# Substitutions in a minibinder against a lipocalin-like protein

The target is a lipocalin-like domain-containing protein from Flavobacteriaceae, and the sequence used may represent just one domain of it.

Target sequence: MKKTLLLATTILVLFFSSCSSDDDNNSTPSSISILDKWWYDSNNYAGNIYFNSNGEYQQVVNLLGTNIPGSGSWTWIEQNSILKIENLTGLGQTIPTVWLKFTDVEEHSMTVQQSTDGTNYSVEVYYLDTDN

Starting binder, 80 residues: MSEEKEKDFIKLLEEVNKVQKDGGFEEFIDSFDFEDAVEKLVEKGYDPKEVKEVFKRAKKFPYLFVLLIILLAEKLKEEQ

Backbone model:
Amino acid sequence: MKKTLLLATTILVLFFSSCSSDDDNNSTPSSISILDKWWYDSNNYAGNIYFNSNGEYQQVVNLLGTNIPGSGSWTWIEQNSILKIENLTGLGQTIPTVWLKFTDVEEHSMTVQQSTDGTNYSVEVYYLDTDN
Amino acid sequence: MSEEKEKDFIKLLEEVNKVQKDGGFEEFIDSFDFEDAVEKLVEKGYDPKEVKEVFKRAKKFPYLFVLLIILLAEKLKEEQ
């Protein structure tokens, strides 16, 4: 018998909501917050993410049918543009520090890129605040 | 129980821990034997196309790749 994290029992519930995948009609609100809600990776490419206003970071990554939760802490490096995730842990292992760069942040969508060195950023990941 | 599978698991975790401490994630990815990892996951019942696609995506996201390596290690440790 093997001690296994109960990851198989945790399934991120996928909810469809009304359309919001492209919002060119939105004028820029004076403040748009990414905090305190789940952001869903619309292509299931890099996983779903959550930024708690208390500084806690959470994620759920689906790999090969397994939902893998992760947690850590986050801080702004450049306010509303680049944040840093530290102490990220998943499957009982500490994961390297990651920088996230935000662009095109709107009320219900945003674009995010990742970096492991704070300078070179990945391909874009498109996020929605409702699960498609 | 195969001791060789347990040694493979320990070795894999040691490599991940080294990368986490010393950096060099891109070099780790470049040297990783993806075909062997794919074969081992397929032997555990995963769909070959899905496994290959997940590894392709993981190459571009360091923490996703680390999670995949840890998942592989866990699956290698499981009994048949």

The site combined target strands, carrying Gln59, Val61 and Leu63, with loops carrying Asn44 to Ala46, Leu64, Leu91, Ile95, Pro96 and Thr116. The binder initially met it mainly through helices 4 and 5 and the intervening loop, which carried the binder's Phe61.

All structures and binding effects here were computed, and nothing was measured. Each round made substitutions in the current lead, the best design up to that point.

## Round 1: Asn17Lys + Tyr63Gln

The binder's Asn17, in helix 1, grazed target Gln93, while its Tyr63, in helix 5, packed against target Gln59, Leu88 and Ile95. With Asn17Lys + Tyr63Gln, predicted binding went up, and the variant became the current lead.

Lys17 hydrogen-bonded to target Gln93. Gln63 hydrogen-bonded to target Gln59 while still touching Leu88 and Ile95. Elsewhere, binder Gln20 reached target Thr116, and binder Arg57 bonded to the backbone of target Asn62. Lysine's reach and glutamine's amide plausibly suited these polar partners, though their contributions could not be separated.

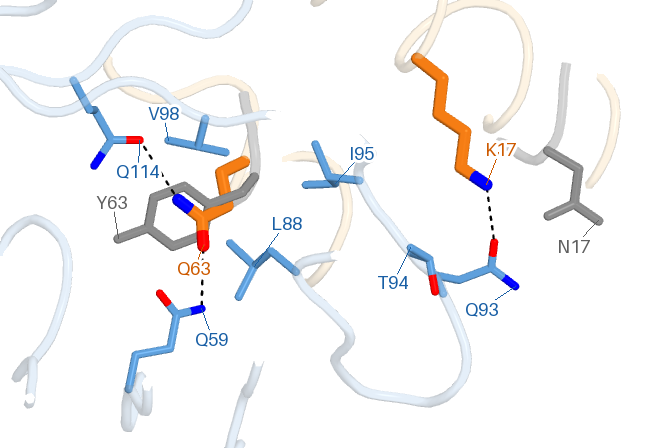
Tyr63Gln and Asn17Lys near target Gln59, Leu88, Gln93 and Ile95, with old side chains gray, new ones orange and target residues blue. Only one of the repeated predictions is pictured each time, with dashes for its possible hydrogen bonds; only those that persist from model to model count as bonds in the text.

## Round 2: Gln20Phe + Leu71Tyr

Binder Gln20, in helix 1, touched target Thr116 and made a backbone hydrogen bond with it. Binder Leu71, in helix 5, lay against target Leu63. Gln20Phe + Leu71Tyr raised predicted binding relative to the current lead and was carried forward.

Phe20 covered target Pro96 and Thr116, without the hydrogen bond. Tyr71 spread across target Leu64, Thr66, Ile68 and Leu91 and hydrogen-bonded to Thr66. Binder Val66 also gained target Pro96. A ring tipped with a hydroxyl seemed well matched to a greasy patch containing a threonine, but either substitution could have helped.

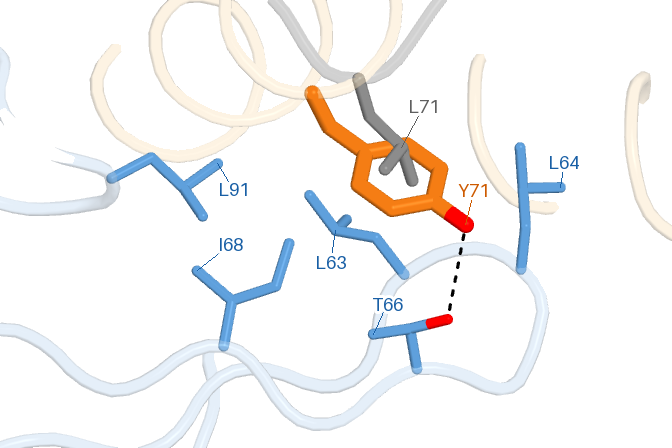
Leu71Tyr beside target Leu63, Leu64, Thr66, Ile68 and Leu91.

## Round 3: Leu68Asp + Glu74Met

In binder helix 5, Leu68 rested on target Leu63, and Glu74 just brushed target Leu91. The change was Leu68Asp + Glu74Met, and the modelled hold on the target became much looser.

The variant had no reliable placement, so new contacts could not be read. Burying aspartate's charge against a leucine would be costly, which made Leu68Asp the likelier cause.

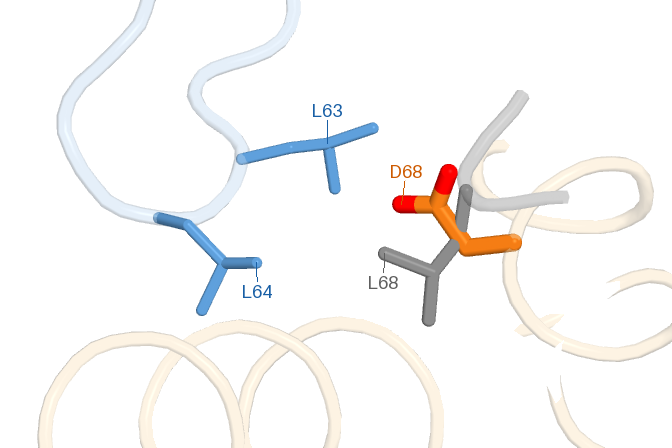
Leu68Asp laid onto the earlier design's pose, near target Leu63 and Leu64.

## Round 4: Lys56Ile + Leu68Asp

Binder Lys56, in helix 4, had no lasting target contact, whereas binder Leu68 touched target Leu63. With Lys56Ile + Leu68Asp in place, the binder was predicted to fall far short of the current lead.

Again the binding geometry was uncertain. The same result with a different partner strengthened the suspicion that position 68 tolerated aspartate poorly.

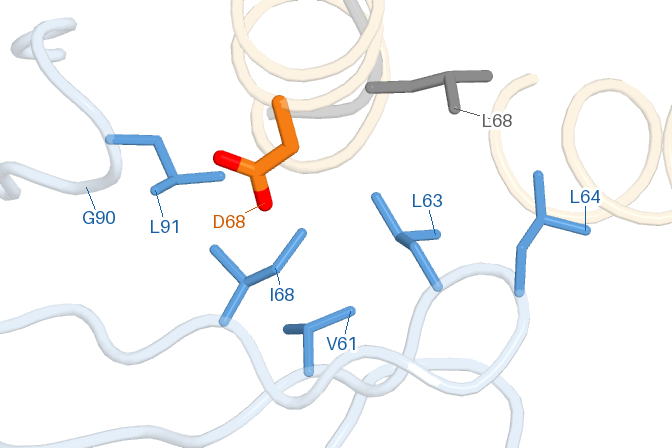
Leu68Asp with target Val61, Leu63, Leu64, Ile68 and Leu91.

## Round 5: Gly23Gln + Glu50Asp

Binder Gly23, in the loop after helix 1, made no steady target contact, and binder Glu50, in helix 4, skimmed target Leu64. For Gly23Gln + Glu50Asp, computed binding dropped sharply.

Neither new residue gained a contact, while binder Val54 lost target Leu63 and binder Gln63 lost target Ile95. These small shifts explained little. Glycine permits backbone angles that other residues resist, so replacing it may have strained the loop.

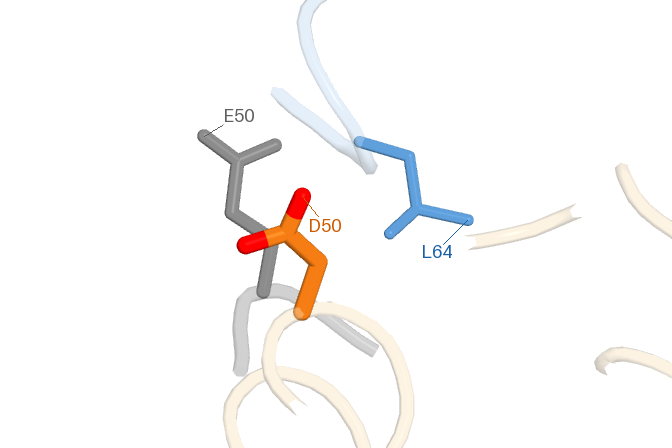
Glu50Asp next to target Leu64.

## Round 6: Arg57Lys + Ile70Glu

Binder Arg57, in helix 4, lay on target Tyr45 and hydrogen-bonded to the backbone of target Asn44, Tyr45 and Asn62. Binder Ile70, in helix 5, touched target Leu91 and Gln93. Arg57Lys + Ile70Glu left predicted binding far below the current lead's.

Lys57 kept only the bond to Asn44, and Glu70 lost Leu91. Lysine retained the charge but lacked arginine's broad guanidinium group, which can bridge separate backbone carbonyls. Glutamate was also a poor neighbour for leucine, so both may have hurt.

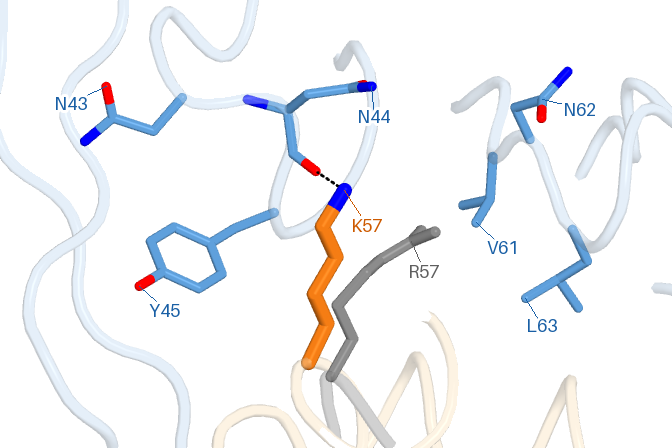
Arg57Lys facing target Asn44, Tyr45 and Asn62.

## Round 7: Arg57Gln + Gln63Trp

Binder Arg57 bridged the target backbone, and binder Gln63 now touched target Leu88 and Ile95. After Arg57Gln + Gln63Trp, the binder's predicted grip was much looser.

Gln57 still lay on target Tyr45 but made none of the backbone bonds. Trp63 contacted target Gln59 and Gln114 in place of Leu88 and Ile95. Glutamine was probably too short to substitute for arginine, and tryptophan may have been too bulky for its niche.

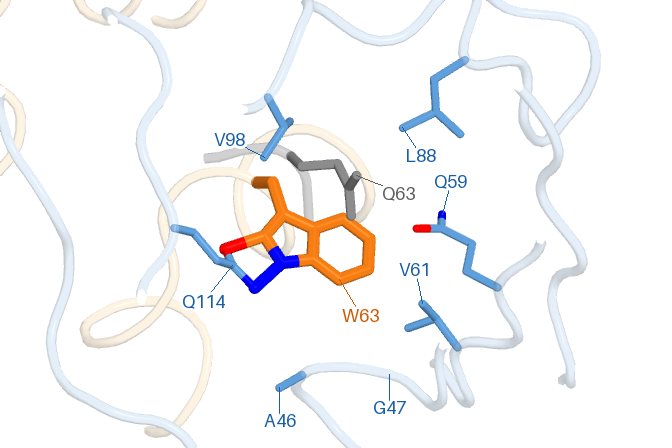
Gln63Trp among target Gln59, Leu88, Val98 and Gln114.

## Round 8: Tyr46Ile + Arg57Glu

Binder Tyr46, in a loop, leaned on target Leu64, while binder Arg57 held the target backbone around Tyr45. Carrying Tyr46Ile + Arg57Glu, the binder was expected to underperform the current lead badly.

No dependable complex emerged. Glutamate cannot donate hydrogen bonds to carbonyls as arginine does, which offered a likely cause. The effect of Tyr46Ile remained unknown.

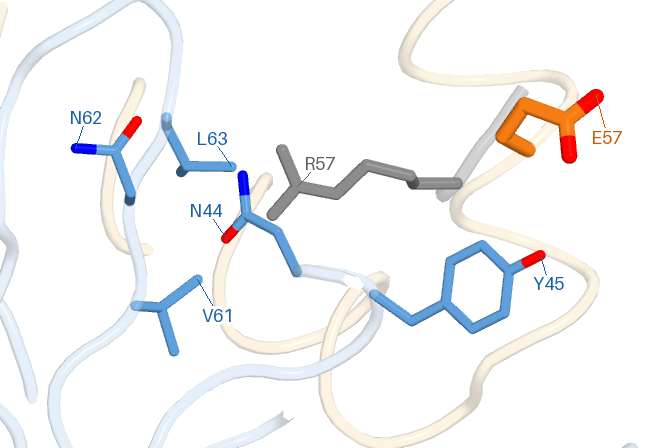
Arg57Glu laid onto the earlier design's pose, near target Asn44, Tyr45 and Asn62.

## Round 9: Arg57Glu + Leu64Arg

Binder Arg57 supplied its backbone bonds, and binder Leu64, in helix 5, sat against target Val61 and Leu63. With Arg57Glu + Leu64Arg, modelled binding fell steeply.

Glu57 merely touched target Tyr45. Arg64 packed against target Ala46 and Val61 and hydrogen-bonded to Gln59 and the Ala46 backbone, while binder Phe61 lost target Val123. The new bonds apparently could not repay the loss of Arg57 and the cost of a charge in nonpolar surroundings.

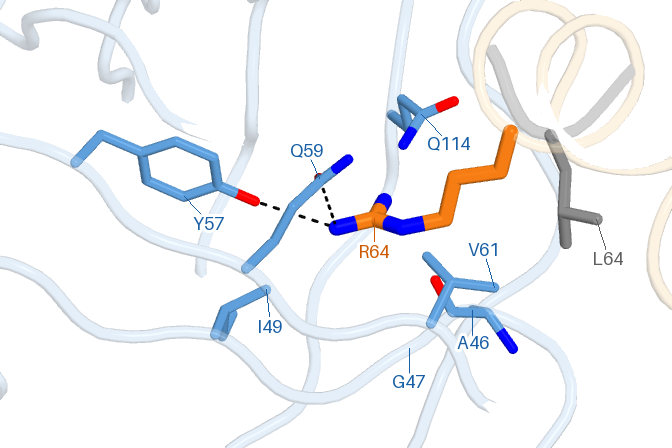
Leu64Arg among target Ala46, Gln59 and Val61.

## Round 10: Arg57Tyr + Gln63Tyr

Binder Arg57 linked target Asn44, Tyr45 and Asn62, and binder Gln63 lay against target Leu88 and Ile95. Arg57Tyr + Gln63Tyr put computed binding well below that of the current lead.

The binder shifted on the target. Tyr63, the starting residue, regained its original neighbours and hydrogen-bonded to target Gln59. Tyr57 touched target Tyr45 without bonding to the backbone, again suggesting that packing could not replace arginine's hydrogen bonds.

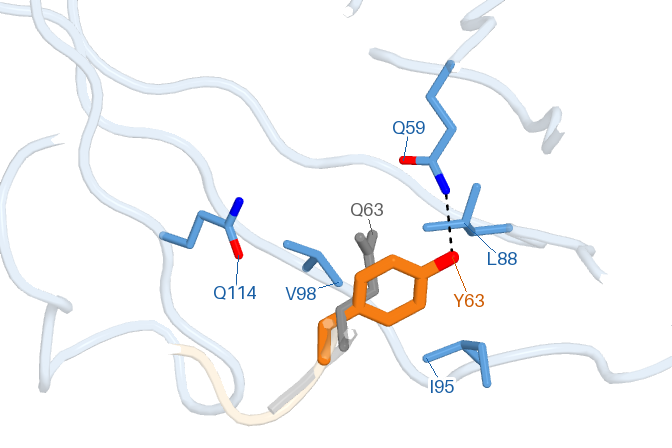
Gln63Tyr beside target Gln59, Leu88 and Ile95.

## Round 11: Phe20Ala + Glu50Asp + Leu64Ile

Binder Phe20 covered target Pro96 and Thr116, binder Glu50 grazed target Leu64, and the binder's own Leu64 touched target Val61 and Leu63. Under Phe20Ala + Glu50Asp + Leu64Ile, the predicted hold became much tighter, making this the current lead.

Ala20 touched target Thr116 and restored the backbone hydrogen bond. Binder Lys17 switched its bond from target Gln93 to the Thr94 backbone. Ile64 settled against target Ala46 and Val61, while Asp50 remained marginal. A smaller residue may have let helix 1 seat better, and isoleucine's branching may have improved the fit, but neither was tested alone. Asp50's presence here also pointed toward Gly23Gln as the problem in round 5.

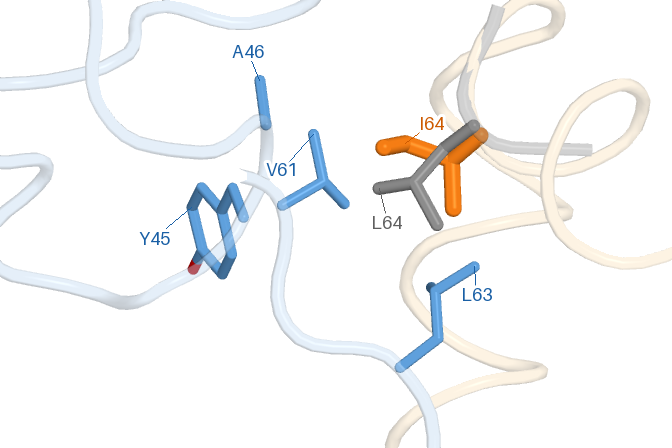
Leu64Ile with target Tyr45, Ala46, Val61 and Leu63.

## Round 12: Asp22Thr + Gly23Gln + Glu53Lys

Binder Asp22 in helix 1, Gly23 just beyond it and Glu53 in helix 4 all lacked steady target contacts. With Asp22Thr + Gly23Gln + Glu53Lys, the binder was predicted to trail the current lead by a wide margin.

Thr22 and Lys53 stayed clear of the target. Gln23 touched target Pro96 and bonded to the backbone of Thr97 and Thr116, but binder Lys17 and Ala20 lost their hydrogen bonds. The new contacts may have come at the expense of helix 1's seating.

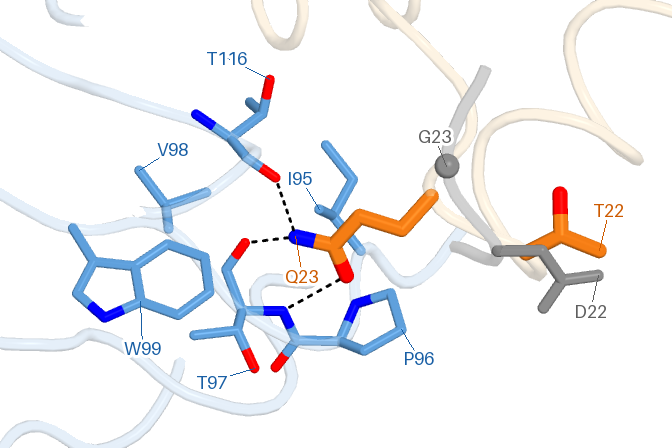
Gly23Gln and Asp22Thr near target Pro96, Thr97 and Thr116, with the old binder laid onto the new pose.

## Round 13: Arg57His + Leu68Asp

Binder Arg57 still bridged the target backbone, while binder Leu68 now only brushed target Leu63 and Leu64. For Arg57His + Leu68Asp, expected binding went down greatly.

The variant could not be placed with confidence. Histidine lacks arginine's reach, and aspartate would bring charge near leucines, so either could have been responsible.

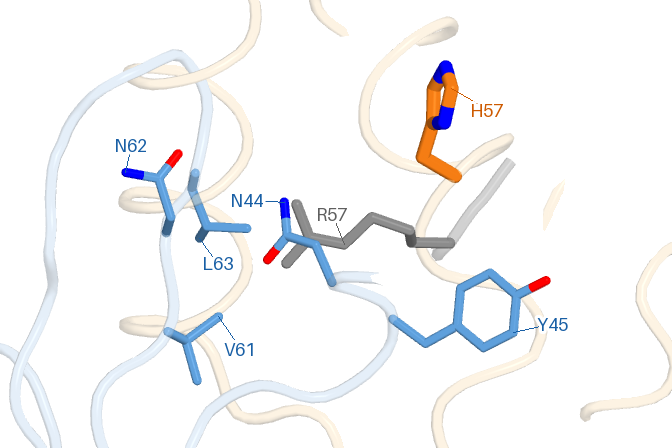
Arg57His laid onto the earlier design's pose, facing target Asn44, Tyr45 and Asn62.

## Round 14: Val19Ala + Arg57His + Leu68Asp

Binder Val19, in helix 1, had no consistent target contact, and binder Arg57 and Leu68 sat as before. Val19Ala + Arg57His + Leu68Asp gave far weaker predicted binding than the current lead.

The placement was again unreliable. The other substitutions had already produced that result together, so little could be learned about Val19Ala.

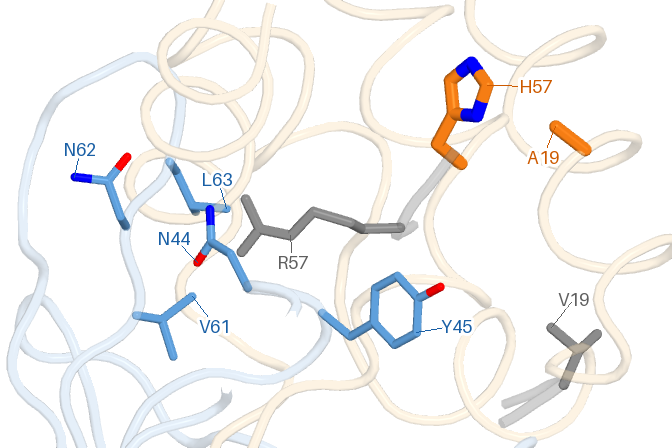
Arg57His and Val19Ala laid onto the earlier design's pose, with target Asn44, Tyr45 and Asn62.

## Round 15: Gly23Gln + Lys60Asn

Binder Gly23 stood clear of the target, and binder Lys60, in helix 4, lightly touched target Ser122 and Val123. The change was Gly23Gln + Lys60Asn, and the computed hold loosened markedly.

Gln23 reached target Thr116 and Asn60 packed against target Val123, yet binder Lys17 and Ala20 again lost their hydrogen bonds. Gly23Gln had now accompanied large predicted losses with different partners, consistent with a structural role for the glycine.

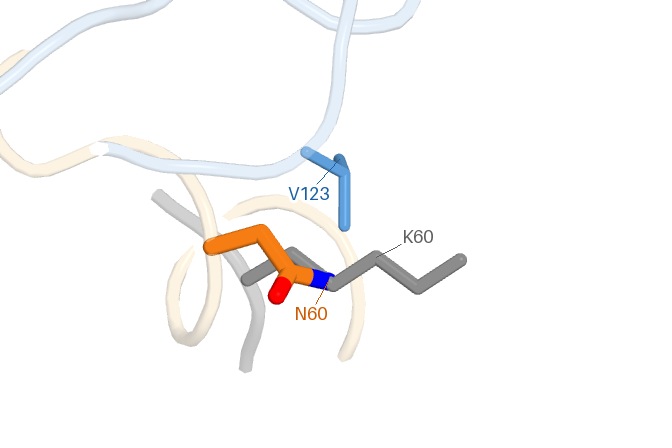
Lys60Asn next to target Val123.

## Round 16: Lys60Asn + Leu68Asp

Binder Lys60 skirted target Ser122 and Val123, and binder Leu68 skirted target Leu63 and Leu64. With Lys60Asn + Leu68Asp, the binder appeared in the model to bind far less well than the current lead.

No trustworthy pose was found. Because Asn60 had allowed one in round 15, aspartate was the stronger suspect. Given Leu68's light target contact, it may also have supported the binder's own fold.

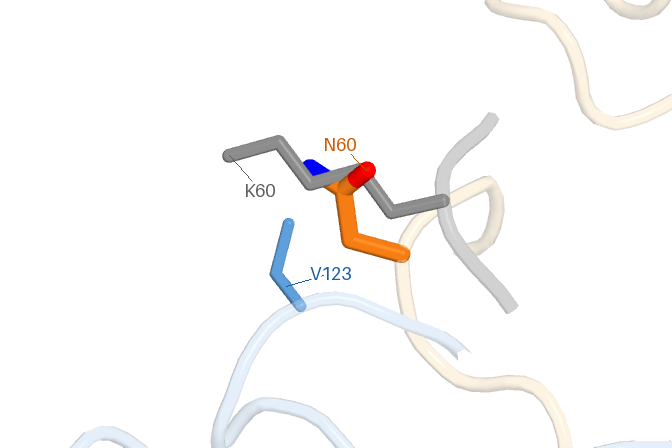
Lys60Asn laid onto the earlier design's pose, near target Val123.

## Round 17: Glu6Lys + Glu74Met

Neither binder Glu6, in helix 1, nor binder Glu74, in helix 5, now touched the target steadily. With Glu6Lys + Glu74Met, predicted binding declined heavily.

Lys6 stayed out of contact, and Met74 reached target Leu91. However, binder Lys17 and Ala20 lost their hydrogen bonds, and binder Val66 left target Pro96. The contacts did not reveal why; altered charge interactions within the binder were one possibility.

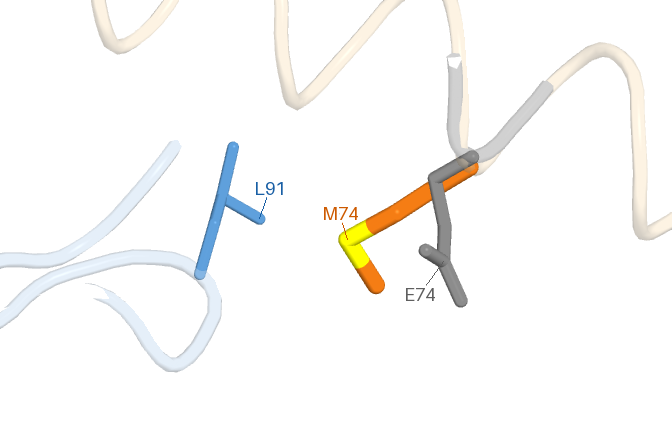
Glu74Met beside target Leu91.

## Round 18: Lys17Phe + Leu67Lys

Binder Lys17 bonded to the backbone of target Thr94 and touched Pro96. Binder Leu67, in helix 5, packed against target Val61 and Ile95. Lys17Phe + Leu67Lys sent modelled binding far below the current lead's.

The complex had no well-defined arrangement. Phenylalanine's side chain could not supply the hydrogen bond, and lysine would put charge against nonpolar residues, so both were plausible causes.

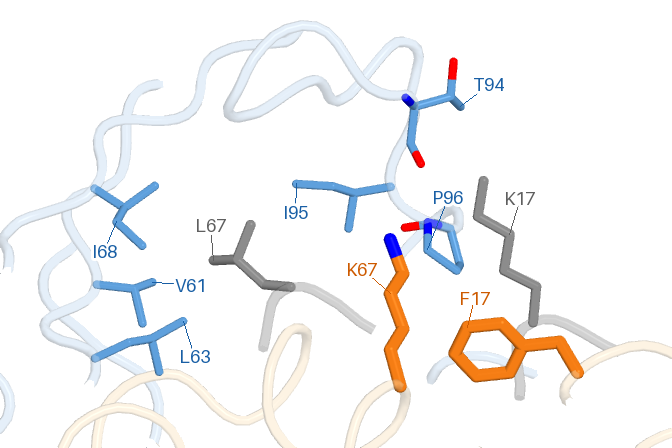
Leu67Lys and Lys17Phe laid onto the earlier design's pose, near target Val61, Thr94, Ile95 and Pro96.

## The final design

The best design came from round 11 and carried Asn17Lys + Gln20Ala + Glu50Asp + Tyr63Gln + Leu64Ile + Leu71Tyr relative to the start. It was predicted to bind far better than the starting binder, with a confidently modelled interface.

Final sequence: MSEEKEKDFIKLLEEVKKVAKDGGFEEFIDSFDFEDAVEKLVEKGYDPKDVKEVFKRAKKFPQIFVLLIIYLAEKLKEEQ

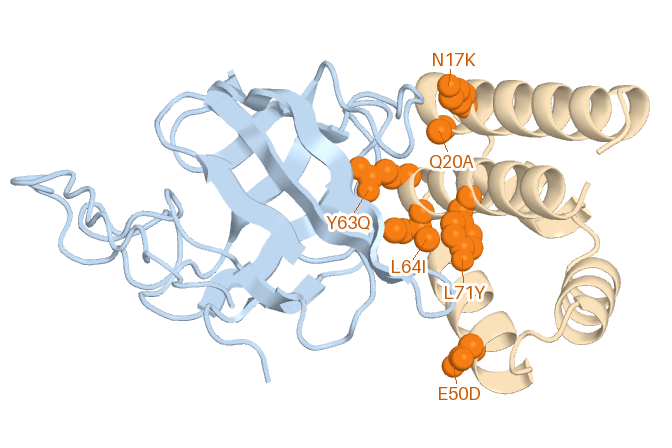
The whole final complex, with the target pale blue, the binder pale orange and side chains that differ from the start as orange spheres.

## What this target wants from a binder

The predictions favor a largely nonpolar face on binder helix 5: Ile64 against target Ala46 and Val61, Val66 against Pro96, Leu67 against Val61 and Ile95, and Ile70 against Leu91. They favor tyrosine at binder position 71, combining broad packing with a hydrogen bond to target Thr66, and glutamine over large aromatics at position 63. Binder Phe61, spanning target Tyr45, Ala46, Gln114 and Val123, and binder Val54, on target Leu63 and Leu64, also carried the interface but were never varied.

Around that face, the predictions favor hydrogen bonds to the target backbone. Binder Arg57 reached target Asn44, Tyr45 and Asn62, and every variant replacing it fared much worse, including the one with lysine. In helix 1, they favor Lys17 bonding to target Thr94 and a small residue at position 20 beside target Thr116.

They disfavor charge at binder positions 64, 67, 68 and 70, glutamine in place of binder Gly23, and new contacts gained at the expense of the helix 1 hydrogen bonds. Since substitutions always came in combination, these preferences are inferences, strongest where a pattern recurred with different partners.